# Reading a minibinder's interface with a Flavobacterium repeat protein

The target, a tetratricopeptide repeat protein from Flavobacterium: MKKFSLCVLLLILYSQQTVAQELKEVLINAYTSRDSSDYYFKIAKSKIKNKEDEAQYFFCKNARFADLNKLDSAVFYGQKAIKLLENKGDLNSLMTVYSNLNNVYNNQGKYEKAIEYSLKGLKKAEKEKNEGWISYFNTELSLDYHDYESYQKGVHFGKKALKINERKKKC

The starting 70-residue minibinder: MYRRRTERRRASLSNKDVSEEDREVFERVLEYYVEIYESAAEAIEREYGLDVDPDSSVYFFLFFSNDFFS

The site is mostly helical. The binder's first helix meets the target's Asn103, Asn107, Asp144 and Asp147, its second runs from Val155 toward Tyr136, and its third lies near Tyr31 and Phe59.

All structures and binding changes here come from computation, not experiment. Each design is compared with the parent sequence, meaning the best so far, and its swaps carry forward only if it comes out ahead.

## 1. R28N+S56N+L62F

The binder's Arg28 pairs with the target's Glu166, Ser56 hydrogen-bonds to Tyr31 and Asp67, and Leu62 touches Phe59. Would these swaps hurt binding?

No, they are predicted to have no real effect. The salt bridge and both hydrogen bonds go, while Phe62 moves to the target's Ile28. A new backbone bond to its Asn92 may compensate.

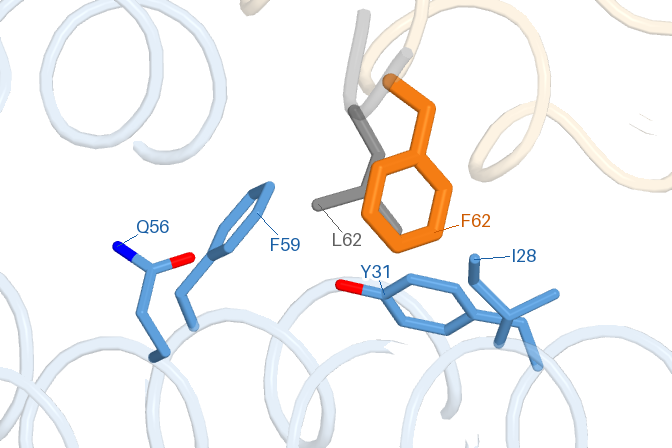
L62F near the target's Ile28, Tyr31 and Phe59, with the old side chain gray, the new orange and target residues blue. Throughout, dashed lines are the polar contacts of just the one model drawn; a bond that most other predictions lack is treated as absent in the text.

## 2. S12T+V58A

The binder's Ser12 grazes the target's His146, and Val58 rests against Tyr31 and Ala63. What happens with these swaps?

Binding is expected to stay level. Thr12 remains peripheral. Ala58 loses the target's Ala63 but keeps Tyr31 and adds a backbone bond to it, perhaps an even trade.

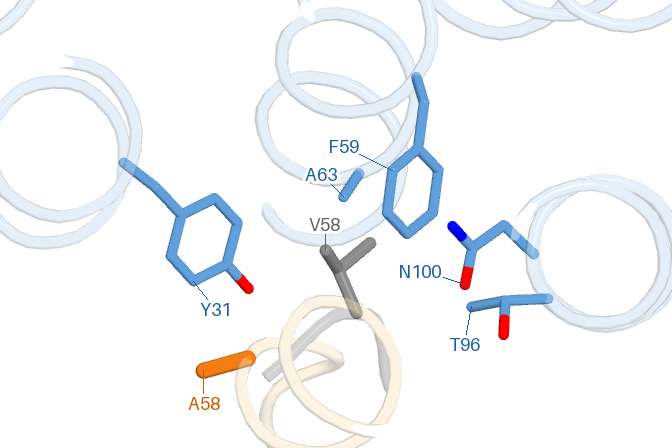
V58A near the target's Tyr31 and Ala63.

## 3. R9M+E21R+F26R

The binder's Arg9 pairs with the target's Asp144 and Asp147, Glu21 brushes Lys159, and Phe26 nestles among His146, Tyr151, Gly154 and Val155. Is this design better, worse or the same?

Worse, by prediction. Neutral Met9 cannot form salt bridges, Arg21 finds no partner, and Arg26 keeps only the target's His146. Lost charge pairing and lost aromatic packing could both matter.

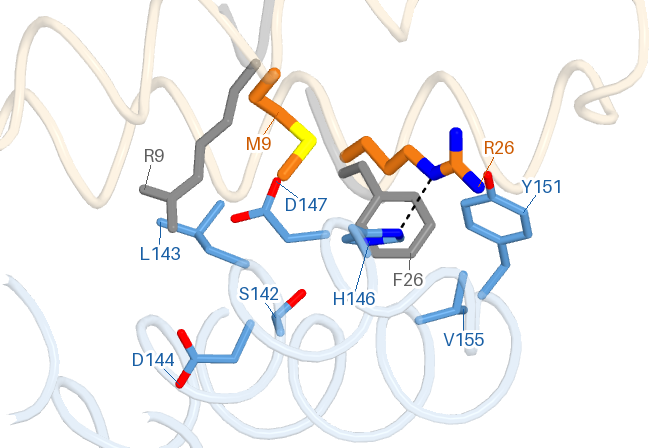
F26R and R9M near the target's Asp144, His146, Asp147 and Tyr151.

## 4. V29L+Y59R+F63E

The binder's Val29 sits among the target's Thr139, Leu143, Gly158 and Leu162. Its Tyr59 touches Tyr31 and Thr32, and its Phe63 touches Lys24 and Ile28. Do these swaps favor or disfavor the complex?

They are predicted to disfavor it. Leu29 loses the target's Leu143, and neither Arg59 nor Glu63 holds a contact. Charged side chains may be poor replacements for rings lying on largely nonpolar surface.

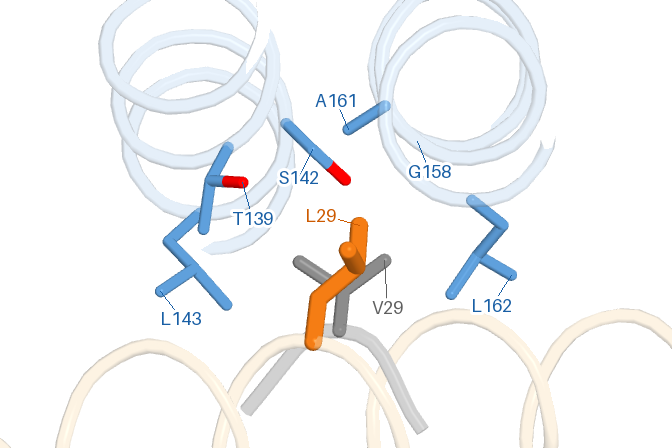
V29L near the target's Thr139, Leu143 and Leu162.

## 5. F26I+Y33R

The binder's Phe26 occupies the target's His146–Val155 patch, and Tyr33 covers Thr139 and Leu143. Would replacing both hurt?

Yes, it is predicted to hurt. Arg33 gains a salt bridge to the target's Glu140 and a hydrogen bond to Asn103, but Ile26 misses Tyr151 and Gly154. Isoleucine may lack the ring's reach.

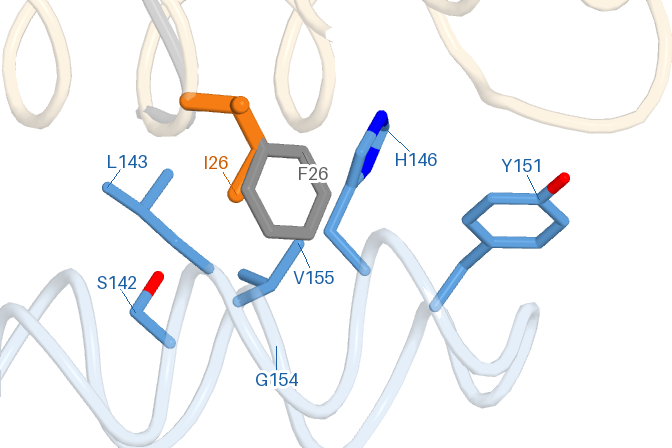
F26I near the target's His146, Tyr151 and Val155.

## 6. L13F+S65E

The binder's Leu13 leans on the target's His146, while Ser65 skims Asn92. How does binding respond to these swaps?

In the model it holds steady. Phe13 keeps the same partner and Glu65 has no lasting one, so little changes at the interface.

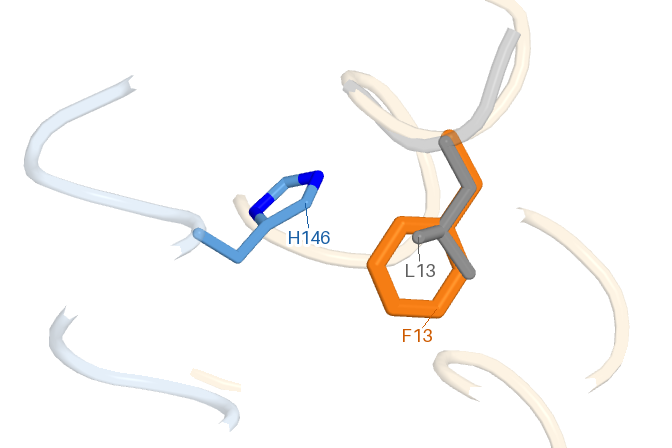
L13F beside the target's His146.

## 7. M1Q+L13F+R28M

The binder's Met1 touches the target's Asn69 and Asn107, Leu13 meets His146, and Arg28 contacts Leu162 and Glu166. How does this design compare?

Predicted binding is about the same. Gln1 hydrogen-bonds to the target's Asn107 and Ala66 backbone, Phe13 keeps His146, and Met28 keeps Leu162. The Glu166 salt bridge again appears dispensable.

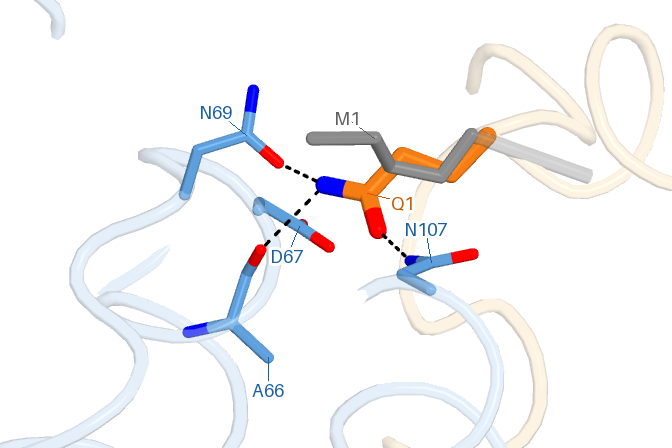
M1Q near the target's Ala66, Asn69 and Asn107.

## 8. V29G+Y33A+Y59W

The binder's Val29 and Tyr33 share the target's Thr139 and Leu143, while Tyr59 lies against Tyr31 and Thr32. Is the complex favored or disfavored by these swaps?

Neither, in the model. Gly29 and Ala33 hardly reach the target, and Trp59 has no stable contact. New salt bridges from the binder's Arg5 and Arg9 to the target's Glu140 may offset the lost packing.

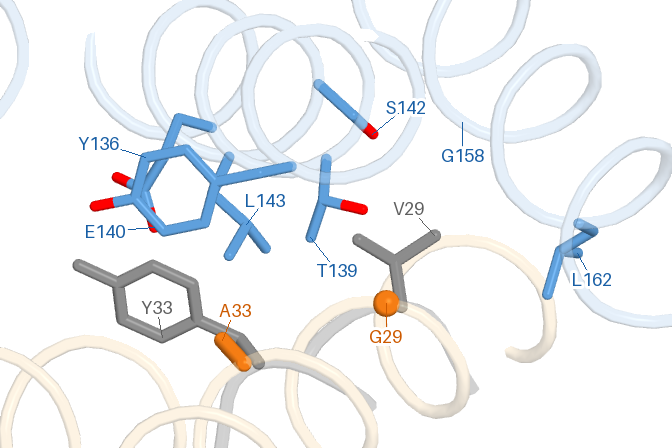
V29G and Y33A near the target's Thr139, Glu140 and Leu143.

## 9. M1G+Y59L+S65L

The binder's Met1 touches the target's Asn69 and Asn107, Tyr59 touches Tyr31 and Thr32, and Ser65 grazes Asn92. Would these swaps weaken binding?

No, little change is expected. Gly1 only brushes the target's Asn107, Leu59 relocates to Tyr136, and Leu65 makes no lasting contact. The original contacts seem replaceable.

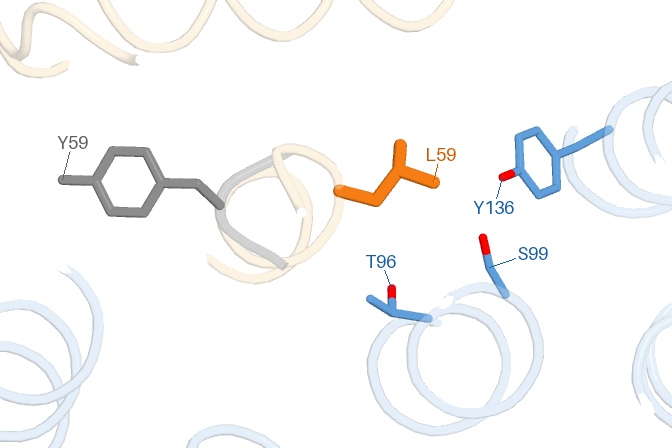
Y59L near the target's Thr96 and Tyr136, with the old binder overlaid on the new pose.

## 10. K16S+L62A

The binder's Lys16 has no regular partner, and Leu62 rests on the target's Phe59. What happens when both shrink?

Predicted binding improves, and this becomes the parent sequence. Ser16 hydrogen-bonds to the target's His146 and nestles against it and Tyr151, while Ala62 retains Phe59. A short polar side chain may fit the loop at position 16 well, though neither swap is tested alone.

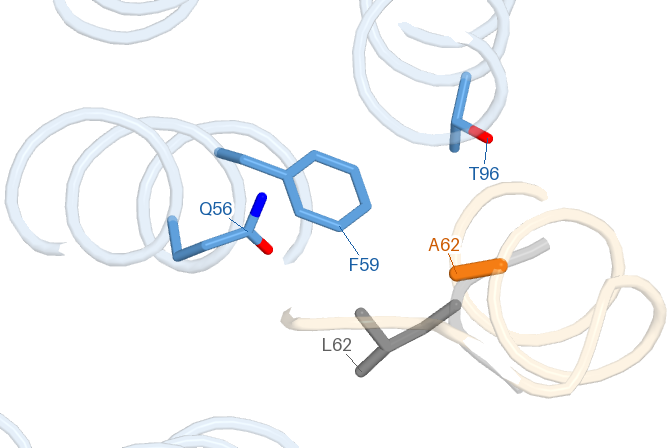
L62A near the target's Gln56, Phe59 and Thr96.

## 11. Y37P+F69L

The binder's Tyr37 hydrogen-bonds to the target's Asn103 and Tyr136, while Phe69 has no steady contact in the new parent sequence. Is this design better, worse or the same?

The prediction is worse. Leu69 reaches the target's Gly132, Trp133 and Tyr136, but Pro37 loses both bonds. Proline, lacking a backbone NH, may also strain the helix.

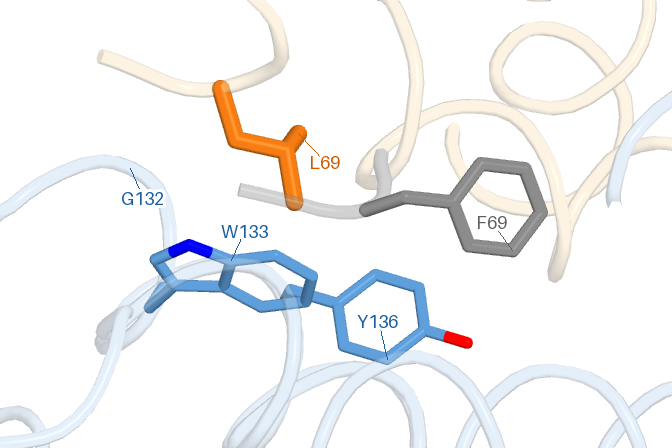
F69L near the target's Gly132, Trp133 and Tyr136, with the old binder overlaid on the new pose.

## 12. R8S+V18L+V25M

The binder's Arg8 engages the target's Asn106 and Asp147, Val18 touches Tyr151, and Val25 touches Gly158 and Lys159. Do these swaps favor the complex?

No, they are expected to disfavor it. Leu18 keeps its partner and Met25 spans the target's Val155, Gly158 and Leu162, but Ser8 disengages. The binder's Arg9 and Ser16 also lose their bonds to the target's Asp144 and His146, suggesting a weakened polar network.

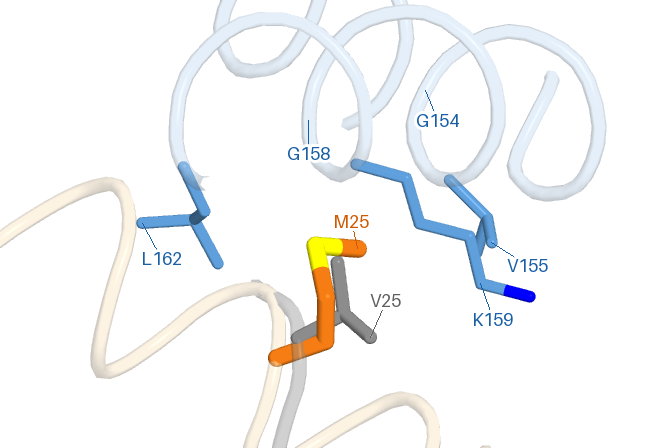
V25M near the target's Val155, Gly158 and Leu162.

## 13. L13A+F26H

The binder's Leu13 and Phe26 both touch the target's His146, with Phe26 extending to Tyr151, Gly154 and Val155. Would these swaps hurt?

Yes, the model says so. Ala13 loses contact, His26 keeps only the target's His146, and the pose shifts, costing the binder's Ser16 its hydrogen bond. Smaller, less hydrophobic side chains may underfill this patch.

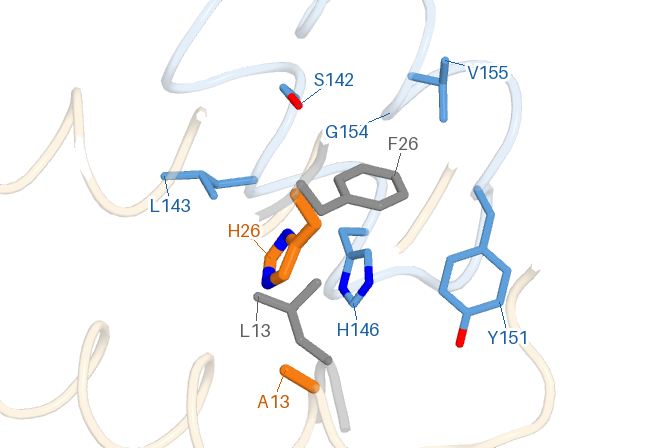
F26H and L13A near the target's His146, Tyr151 and Val155.

## 14. L13W+Y37M

The binder's Leu13 sits against the target's His146, and Tyr37 bonds to Asn103 and Tyr136. What do these swaps do to binding?

It is expected to deteriorate. Trp13 hydrogen-bonds to the target's His146, while the binder's Ser16 loses that bond. Met37 touches the target's Tyr136 but lacks tyrosine's hydroxyl. Either disruption could contribute.

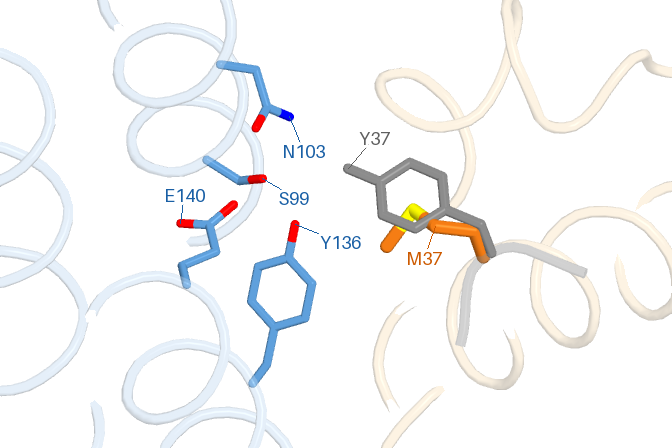
Y37M near the target's Asn103 and Tyr136.

## 15. F69L+S70K

Neither of the binder's last residues, Phe69 and Ser70, holds the target steadily. With both swapped, how does this design compare with the parent sequence?

Predicted binding is about the same, and neither replacement settles on the target. This tolerance of F69L points toward Y37P as the likelier problem in design 11.

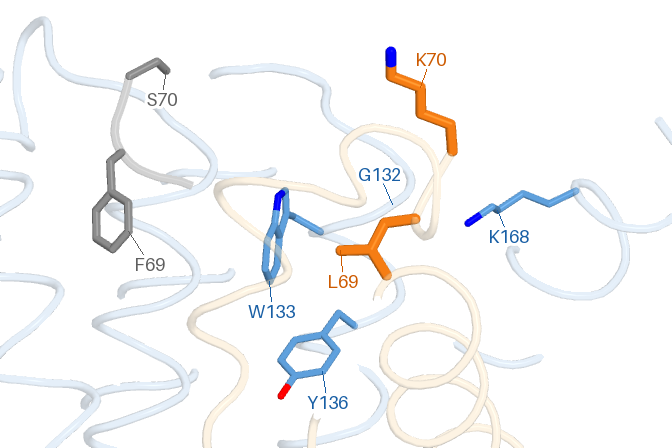
F69L and S70K near the target's Trp133 and Lys168, with the old binder overlaid on the new pose.

## 16. R5N+R9M+F26H

The binder's Arg5 hydrogen-bonds to the target's Asn103 and Asn107, Arg9 pairs with Asp144 and Asp147, and Phe26 fills the patch beside Tyr151. Is the complex favored or disfavored by these swaps?

Strongly disfavored, by prediction. Asn5 scarcely reaches the target and Met9 forms no salt bridges. His26 bonds to the target's His146 and Val155 backbone but loses Tyr151. Disturbing several anchors together plausibly explains the large drop.

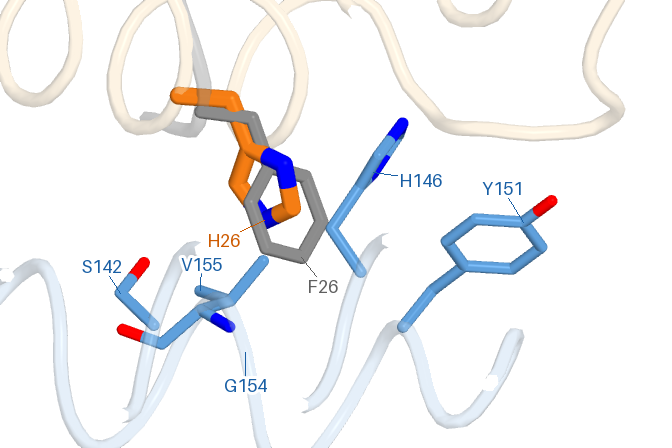
F26H near the target's His146, Tyr151 and Val155.

## 17. V25L+Y33D+F63P

The binder's Val25 touches the target's Gly158 and Lys159, Tyr33 covers Thr139 and Leu143, and Phe63 meets Ile28. Would these swaps hurt binding?

No, they are predicted to help, and the design is kept. The pose shifts: Leu25 adds the target's Val155, and Pro63 settles against Phe59, Asn92 and Ser93. Asp33 keeps its packing but approaches the target's like-charged Glu140, which now pairs with the binder's Arg5. The new contacts may outweigh that repulsion, but no single swap can be credited.

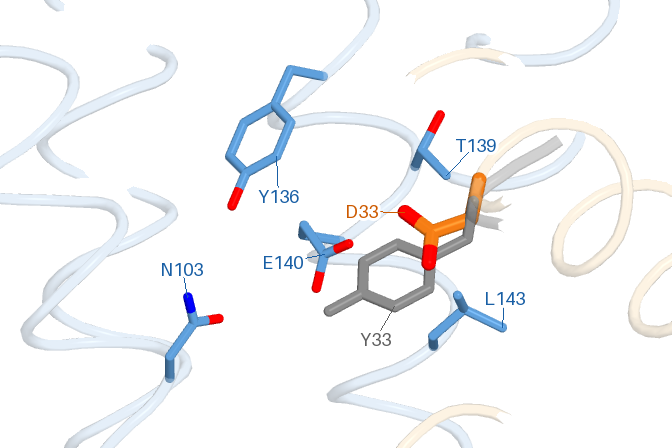
Y33D near the target's Thr139, Glu140 and Leu143.

## What this target wants

Design 17 is the best overall, carrying K16S+V25L+Y33D+L62A+F63P with a confidently predicted interface: MYRRRTERRRASLSNSDVSEEDRELFERVLEYDVEIYESAAEAIEREYGLDVDPDSSVYFFAPFSNDFFS

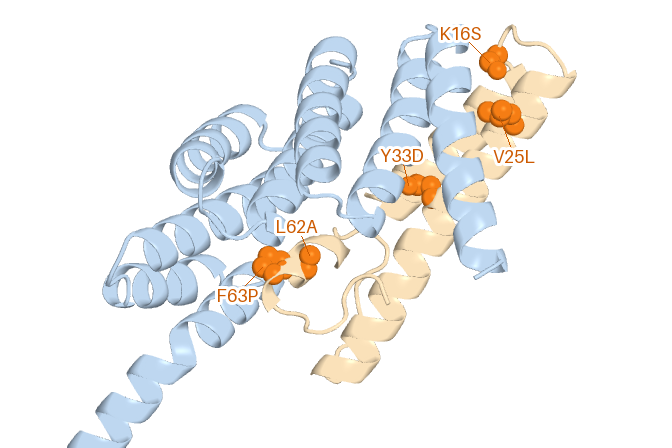
The final complex, with the target pale blue, the binder pale orange and side chains changed from the start as orange spheres.

The predictions favor arginines at binder positions 5, 8 and 9, facing the target's Asn103, Asn106, Glu140, Asp144 and Asp147. They also favor phenylalanine at binder position 26, with Leu13 and Ser16 nearby, against the target's His146 and Tyr151. Every design replacing one of those arginines or Phe26 is predicted to bind worse, though always with other swaps present.

Nonpolar side chains at binder positions 25 and 29 suit the target's Gly158 region, although glycine at 29 is tolerated in one combination. The binder's Ala62 and Pro63 accompany predicted gains, while its positions 1, 28, 65 and 70 look permissive.

The predictions discourage putting charges at binder positions 59 and 63 together. They also discourage replacing the binder's Tyr37, though its hydrogen bonds to the target are absent from the final pose.